Biochemist: The target is a GCN5-like N-acetyltransferase from Bacillaceae: MSQLIFSNDIKKNDVLRSSFNHLATDTFGIDFEVWYQKGFWTDKYVPYVFIDRGKIVANVSISKIKLIIKGETKEAIQIGTVMSHPNYRNQGLSASFINKVIEEFDEKVDIMYLFVYSVSIRILSEVWF

The starting antibody Fv, numbered sequentially along each chain, is: VH: EVQLVESGGGLVQPGKSLKLSCEASGFTFSDYRMHWVRQAPGRGLESVAYINAVGNNTKYADAVKGRFTVSRDNAKNLLFLQMNILKSEDTAMYYCARYDFGALYWGQGTMVTVSS VL: DIQMTQSPSSLPASLGDRVTINCQASQDILAYLNWYQQKPGKAPKLLIYYAAYLEDGVPSRFSGSGSGRDSSFTISSLESEDIGSYYCQQSRQTLVTFGPGTKLEIK

A model of the two together, with the target as the first chain:
């Protein structure tokens, strides 16, 4: 097993974005490329990935969201898009990402929550609004 | 070692049916989408069908829609291609392929000849 | 469907030559491009994925480049075992499509 490379800066790299989309299609049946080309993949959506020779083998994404609760603006981090390639599961990669996000954003945002989806369907349309 | 072994090819008359099988080993078959690709003698490669890992989503090349059906039995590590209403232009080597990150990993193929 | 073309269709070359095969897609396929080698009587074998990454066990004399609609495949110094047909393939769509192939021959 080659050494995995961490990144959180993939959307403008055609290879890495292509590999992200392949993993997402296999995991959720969703193609993020249309979303990217239409300008909806902004800096508010940040994938955290492990890379093995150009292939994204694990991902946890954050979405930076502003919520209005009782008339007040709250800064929130939604953790989602949790994916692993079958050959890389059970190695603690997803937990490692979630711990990194908690450490990075603890005390810097008002709310952190996890969007977990265990069965196919209705993912990105719910996140968009 | 990853292996894909196709079987069920042979000589058939136009209008008849044939069912191809592909036995997979050396990987967790149920985690991978699978493809059928064919190659007419002396010709290039042509996609035939796709089936997702669970087995509930399929797609077909226009030339075979309505005539061919791809299916899988994940408990037995088998991929199938049911070919109905065969035509002479269906004559080809048929390959079973495992899809991974956009690439195909191929079996040895099984030959189908459609001739009167 | 995304149509793929290749040039040349046939490529006679001498041992030790640098050989280049070009592939073009009918629309932008980003880095969704693979290259396969098919030796006579054998199944295709993956050489290059994501346009430029070498599959494990593939000799370093093979390389690829490109993005968007245009890609190329190069053998830096042709060896006798490299005879066969070479195919590009897009993986942007669910049903992948292939270029028509390039037959590489020793002249």
């Amino acid at each position: 097993m080659s050494q995995l490379i961490f990144s959180n800066d993939i959307k403008k790299n055609d290879v890495l974005r292509s590999s992200f989309n392949h993993l997402a299609t296999d995991t959720f049946g969703i193609d993020f490329e249309v979303w990217y080309q239409k300008g909806f993949w902004t800096d508010k959506y940040v994938p955290y990935v492990f890379i093995d020779r150009g292939k994204i083998v694990a991902n946890v994404s954050i979405s930076k969201i502003k919520l209005i609760i009782k008339g007040e603006t709250k800064e929130a981090i939604q953790i989602g898009t949790v994916m692993s390639h079958p050959n890389y599961r059970n190695q603690g990669l997803s937990a490692s990402f979630i711990n990194k996000v908690i450490e990075e954003f603890d005390e810097k945002v008002d709310i952190m929550y996890l969007f977990v989806y265990s069965v196919s369907i209705r993912i990105l349309s719910e996140v968009w609004f | 070692e990853v292996q894909l072994v196709e079987s069920g090819g042979g000589l058939v008359q136009p209008g008849k049916s044939l069912k191809l099988s592909c036995e997979a080993s050396g990987f967790t078959f149920s985690d991978y989408r699978m493809h059928w690709v064919r190659q007419a003698p002396g010709r290039g490669l042509e996609s035939v069908a796709y089936i997702n890992a669970v087995g509930n989503n399929t797609k077909y090349a226009d030339a075979v829609k309505g005539r061919f059906t791809v299916s899988r039995d994940n408990a037995k590590n088998l991929l199938f291609l049911q070919m109905n209403i065969l035509k002479s232009e269906d004559t080809a080597m048929y390959y079973c392929a495992r899809y991974d990150f956009g690439a195909l990993y191929w079996g040895q193929g099984t030959m189908v000849t459609v001739s009167s | 469907d995304i149509q793929m073309t290749q040039s040349p269709s046939s490529l006679p070359a001498s041992l030790g030559d640098r050989v280049t095969i070009n592939c073009q897609a009918s629309q932008d396929i980003l880095a969704y491009l693979n290259w396969y080698q098919q030796k006579p009587g054998k199944a295709p074998k993956l050489l290059i994925y994501y346009a430029a990454y070498l599959e494990d066990g593939v000799p370093s004399r093979f390389s690829g480049s490109g993005s968007g609609r245009d890609s190329s495949f190069t053998i830096s110094s042709l060896e006798s075992e490299d005879i066969g047909s070479y195919y590009c393939q897009q993986s942007r769509q669910t049903l992948v499509t292939f270029g028509p192939g390039t037959k590489l021959e020793i002249k």

Structural biologist: Every structure and outcome here is a computed prediction, with no laboratory measurement behind it.

Biochemist: The first variant is VL Y32S/A51T/T94L. VL Tyr32, in CDR-L1, lies against target Ser18 and His22 and hydrogen-bonds to Asn21 and the Ser18 backbone; the other two make no lasting contact. Which binds more strongly, variant or start?

Structural biologist: The variant is predicted to be stronger and becomes the baseline. VL Ser32 hydrogen-bonds to target Ser18, VL Leu94 grazes Thr25, and VL Thr51 stays clear. VL Leu30 also gains a backbone hydrogen bond to Ser18. The smaller serine may let the loop settle against that helix, but no single mutation can take the credit.

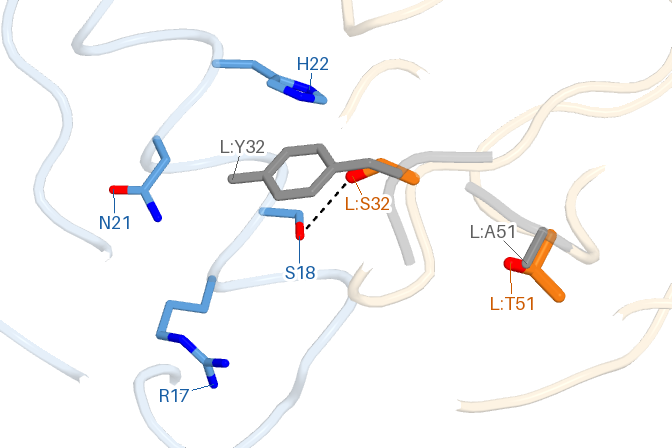
VL Y32S and A51T with target Arg17, Ser18, Asn21 and His22; old side chains are gray, new ones orange and target residues blue. Only one of the repeated predictions is pictured each time, with dashes for its possible hydrogen bonds; the text goes by what most predictions agree on, which may be fewer bonds.

Biochemist: VH Tyr99, in CDR-H3, only brushes target His22 and Asp26. Is VH Y99W a stronger binder?

Structural biologist: No, it is predicted to bind about as well, so tyrosine stays. The larger ring rests on His22, but VH contacts with target Ile56, Pro86 and Arg89 go, perhaps cancelling the gain.

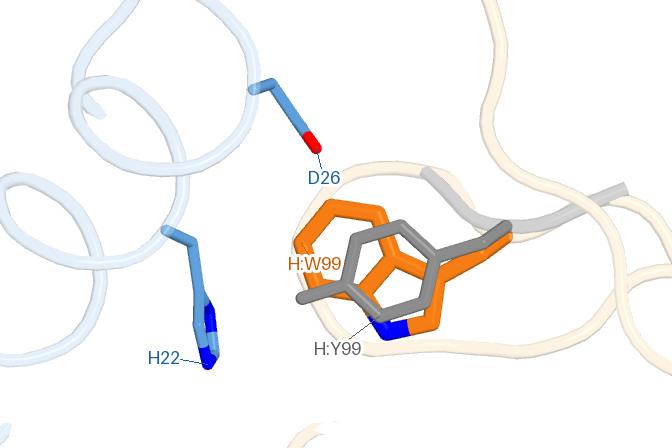
VH Y99W with target His22 and Asp26.

Biochemist: VL Leu30 touches target Glu33, besides its backbone bond to Ser18. Which way would binding move with VL L30Y?

Structural biologist: Upward, the prediction says, and this becomes the baseline. Tyrosine keeps both contacts and adds target Asp14 and Gln37. A long ring with a polar tip probably suits this polar surface, covering what leucine cannot reach.

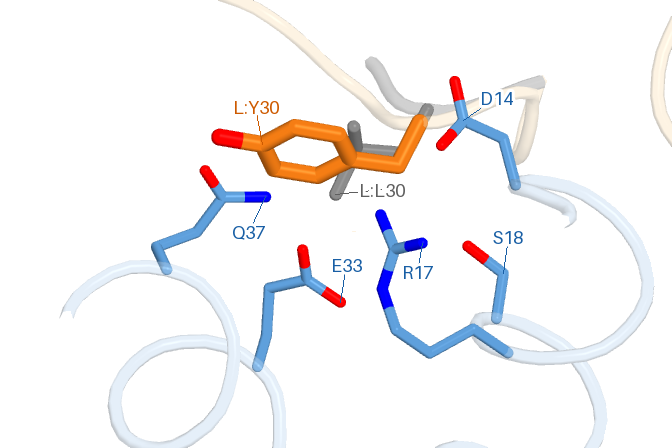
VL L30Y with target Asp14, Ser18, Glu33 and Gln37.

Biochemist: VL Tyr53, in CDR-L2, covers target Val15, Arg53 and Gly54. Does VL Y53D leave affinity intact?

Structural biologist: No, predicted affinity drops sharply. Aspartate only skims Val15 and Gly54 and makes no salt bridge with Arg53. This patch seems to need a broad surface more than a complementary charge.

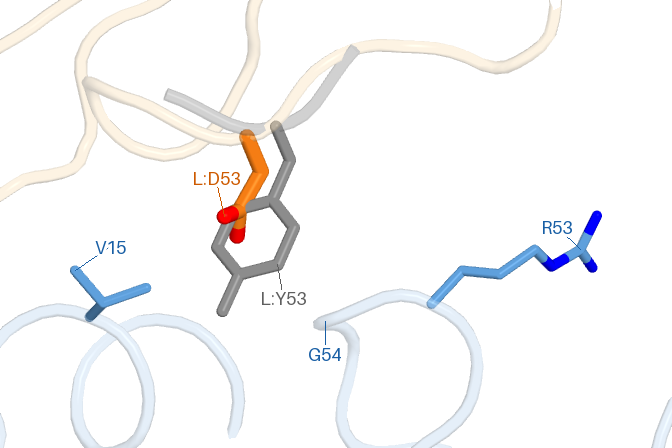
VL Y53D with target Val15, Arg53 and Gly54.

Biochemist: VL Leu94, in CDR-L3, just grazes target Thr25. Would VL L94P bind any differently?

Structural biologist: Essentially no differently in the model, so leucine remains. Proline gives up that contact, which suggests it contributes little.

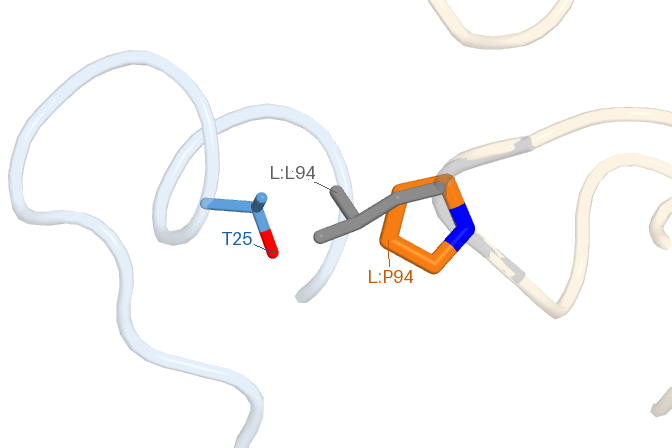
VL L94P with target Thr25.

Biochemist: VL Ser91, in the same loop, hydrogen-bonds through its backbone to target His22. Would VL S91D be worth keeping?

Structural biologist: No, predicted binding declines steeply. The bond is lost, and contacts with target Gln37, Ile56 and His85 disappear elsewhere. A carboxylate is costly to shield from water, and may unsettle the fit around His22.

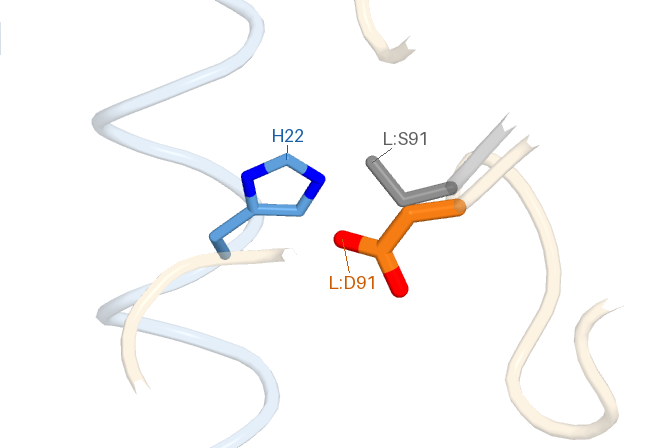
VL S91D with target His22.

Biochemist: Now VH Y99L with VL A31I/Y53F. VH Tyr99 brushes target His22 and Asp26, VL Ala31 touches Asp14 and Val15, and VL Tyr53 covers Val15, Arg53 and Gly54. How does it rank?

Structural biologist: The baseline is predicted to bind far more strongly. VH Leu99 loses touch with the target, VL Ile31 adds Ser18, and VL Phe53 keeps the tyrosine's partners. VH contacts with target Val57 and Asn87 go, but the contacts don't identify which mutation is responsible.

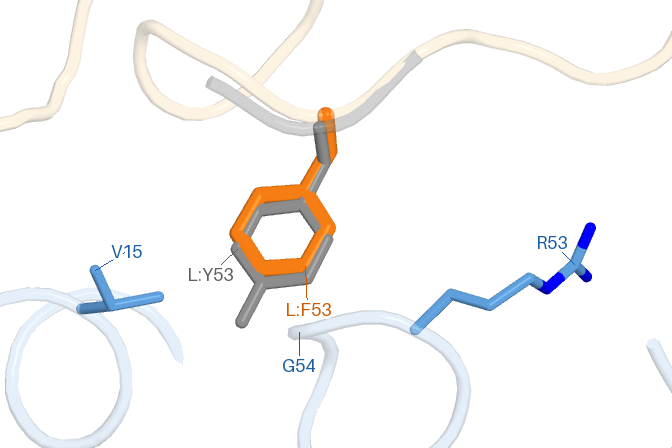
VL Y53F with target Val15, Arg53 and Gly54.

Biochemist: Is VL Y53V, at that same site over target Val15, Arg53 and Gly54, a stronger binder?

Structural biologist: No, it is predicted to be much weaker. Valine scarcely reaches those residues, and VL Tyr30 loses its hold on target Asp14 and Ser18. Taken with aspartate, this suggests that short side chains, charged or hydrophobic, cannot replace the ring.

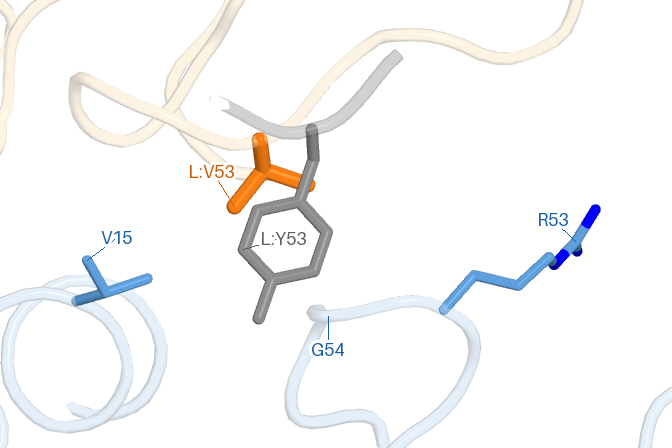
VL Y53V with target Val15, Arg53 and Gly54.

Biochemist: VL Tyr50, in CDR-L2, lies against target Val15, Ser19, His22, Gly54 and Lys55, hydrogen-bonding to Ser19 and His22. Where would VL Y50N take binding?

Structural biologist: Downward, by the prediction. Asparagine retains only glancing contact with Val15 and Gly54. VH Tyr99 and VL Ser32 pick up hydrogen bonds to His22, but apparently cannot make up for a ring that bridges the target's helix and the neighboring loop and strand.

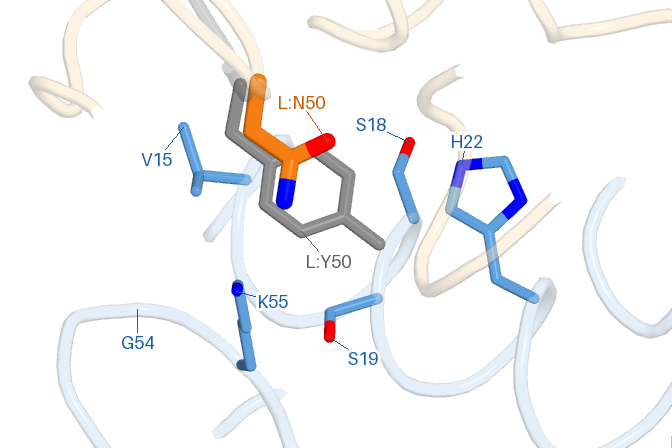
VL Y50N with target Val15, Ser19, His22, Gly54 and Lys55.

Biochemist: Take VL Y30K/Y50N/R92L. Besides VL Tyr50's network, that involves VL Tyr30 on target Asp14, Ser18, Glu33 and Gln37, and VL Arg92, which salt-bridges to target Asp31 and touches Glu33. Does affinity hold?

Structural biologist: No, computed affinity falls a long way. VL Lys30 keeps only Glu33 and Gln37, VL Asn50 makes faint contacts, and VL Leu92 makes none that persist. The drop exceeds that of Y50N alone, so the other mutations probably add to it, in unknown shares.

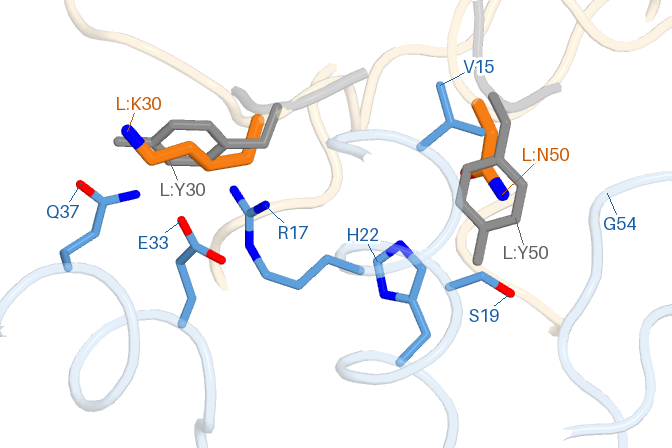
VL Y30K and Y50N with target Val15, Ser19, His22, Glu33 and Gln37.

Biochemist: What about VH Y32F/G102L with VL Y53V? VH Tyr32 rests on target His85 and hydrogen-bonds to Asn87, VH Gly102 grazes His22, and VL Tyr53 covers Val15, Arg53 and Gly54. Any difference?

Structural biologist: Yes, predicted binding is far weaker, and the antibody cannot be placed reliably enough to read contacts. Y53V is already very costly alone, so this says little about the VH mutations.

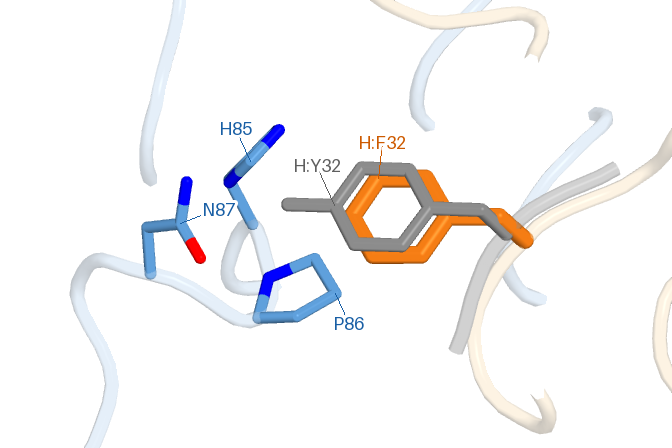
VH Y32F with target His85, Pro86 and Asn87.

Biochemist: Next is VH R33K with VL S32L/Y50Q. VH Arg33 salt-bridges to target Asp26, VL Ser32 bonds to Ser18, and VL Tyr50 spans Val15, Ser19, His22, Gly54 and Lys55. Is it worth adopting?

Structural biologist: No, expected binding declines greatly, and the modelled arrangement is too uncertain to interpret. Losing the VL Tyr50 ring plausibly contributes, as with asparagine, but the three effects cannot be separated.

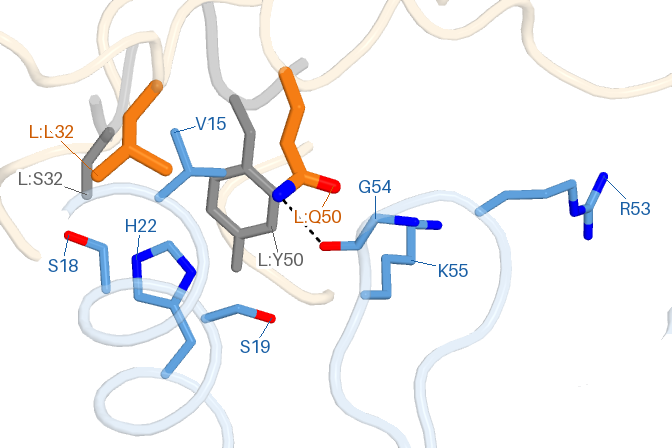
VL Y50Q and S32L with target Ser18, Ser19, His22 and Lys55.

Biochemist: Back to VL Leu94 and its light touch on target Thr25. Rank VL L94M against the baseline.

Structural biologist: They look equivalent in the prediction, so leucine stays. Methionine sits more fully against Thr25, yet neither adding nor removing contact here seems to matter.

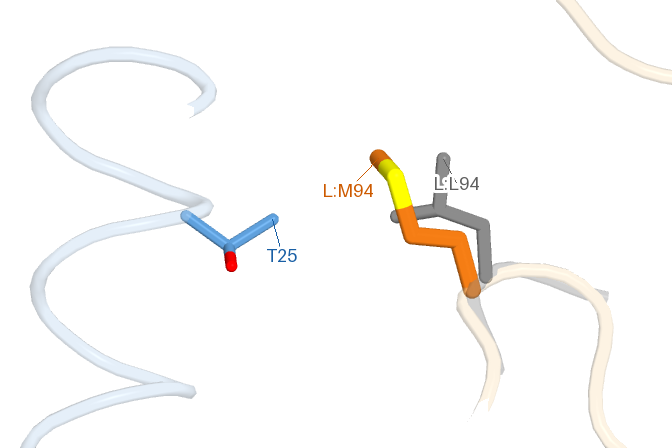
VL L94M with target Thr25.

Biochemist: Is VH Y99F, replacing the tyrosine that brushes target His22 and Asp26, stronger?

Structural biologist: No, modelled binding is about the same, and the baseline stands. Phenylalanine rests on His22, as tryptophan does. The hydroxyl appears dispensable, with any of these rings serving.

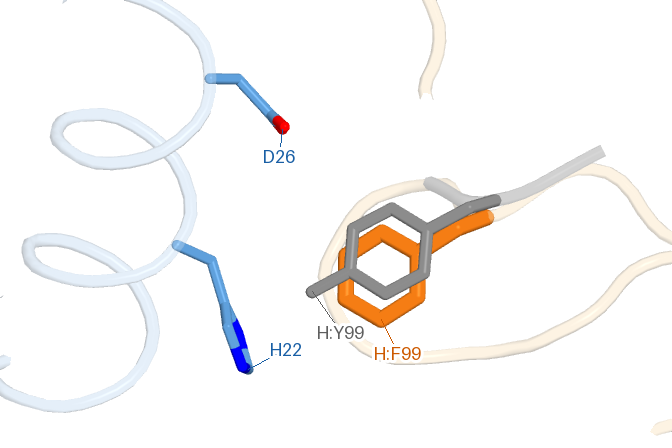
VH Y99F with target His22 and Asp26.

Biochemist: Consider VH Y32E with VL Y30L/Y50F. VH Tyr32 holds target His85 and Asn87, VL Tyr30 reaches Asp14, Ser18, Glu33 and Gln37, and VL Tyr50 lies across the helix, bonding to Ser19 and His22. Which way does binding go?

Structural biologist: Far downward, as predicted by the model. VH Glu32 makes no lasting contact, VL Leu30 gives up Asp14 and Gln37, and VL Phe50 keeps most of its packing but neither hydrogen bond. Returning to leucine undoes an earlier gain; the other two losses may compound that.

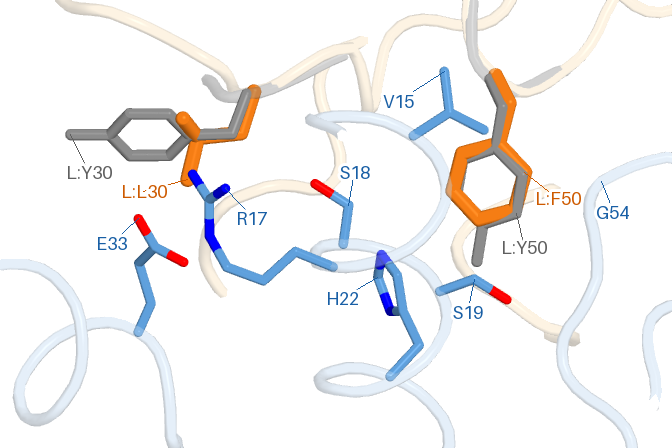
VL Y50F and Y30L with target Ser18, Ser19, His22 and Glu33.

Biochemist: Does VL Y30D, replacing the ring on target Asp14, Glu33 and Gln37, leave affinity intact?

Structural biologist: No, predicted affinity drops heavily. Aspartate hydrogen-bonds to target Ser18, but loses the ring's packing and puts a negative charge near Glu33. Repulsion and lost coverage probably both count.

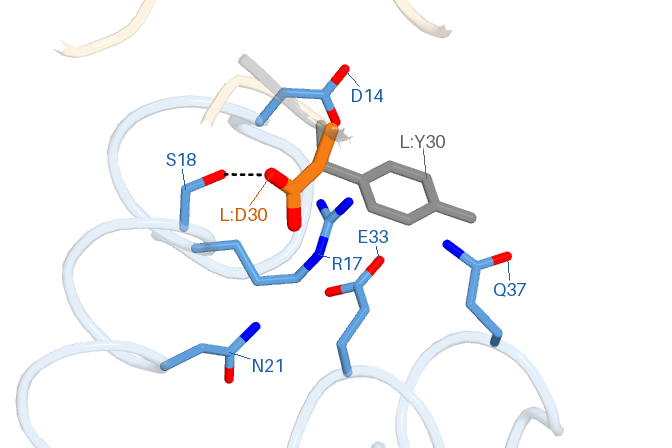
VL Y30D with target Asp14, Ser18, Glu33 and Gln37.

Biochemist: Which design is best overall?

Structural biologist: The one carrying VL L30Y/Y32S/A51T/T94L, predicted to bind far better than the start, with a confidently modelled interface: VH: EVQLVESGGGLVQPGKSLKLSCEASGFTFSDYRMHWVRQAPGRGLESVAYINAVGNNTKYADAVKGRFTVSRDNAKNLLFLQMNILKSEDTAMYYCARYDFGALYWGQGTMVTVSS VL: DIQMTQSPSSLPASLGDRVTINCQASQDIYASLNWYQQKPGKAPKLLIYYTAYLEDGVPSRFSGSGSGRDSSFTISSLESEDIGSYYCQQSRQLLVTFGPGTKLEIK

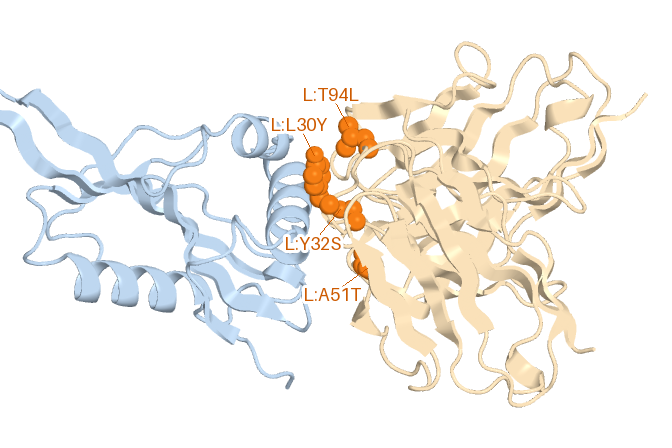
The final complex, with the target pale blue, the binder pale orange and side chains that differ from the start as orange spheres.

Biochemist: So what does this target want from a binder?

Structural biologist: The predictions favor three VL tyrosines: Tyr30 across target Asp14, Glu33 and Gln37, Tyr50 at Ser19 and His22, and Tyr53 over Val15, Arg53 and Gly54. They also favor serine over aspartate at VL position 91, beside target His22. VL Ser32 fits against Ser18, though its benefit is never isolated.

The model also retains VH Phe101 on target Lys55 to Val57, VH Tyr32 and Asp100 at His85, and salt bridges from VH Arg33, VL Asp56 and VL Arg92 to target Asp26, Arg53 and Asp31, respectively. None of these is tested singly. VL position 94 tolerates proline or methionine, and VH position 99 other aromatic rings, without predicted gain. Above all, the predictions argue against shortening the three VL tyrosines or placing aspartate at VL positions 30, 53 or 91.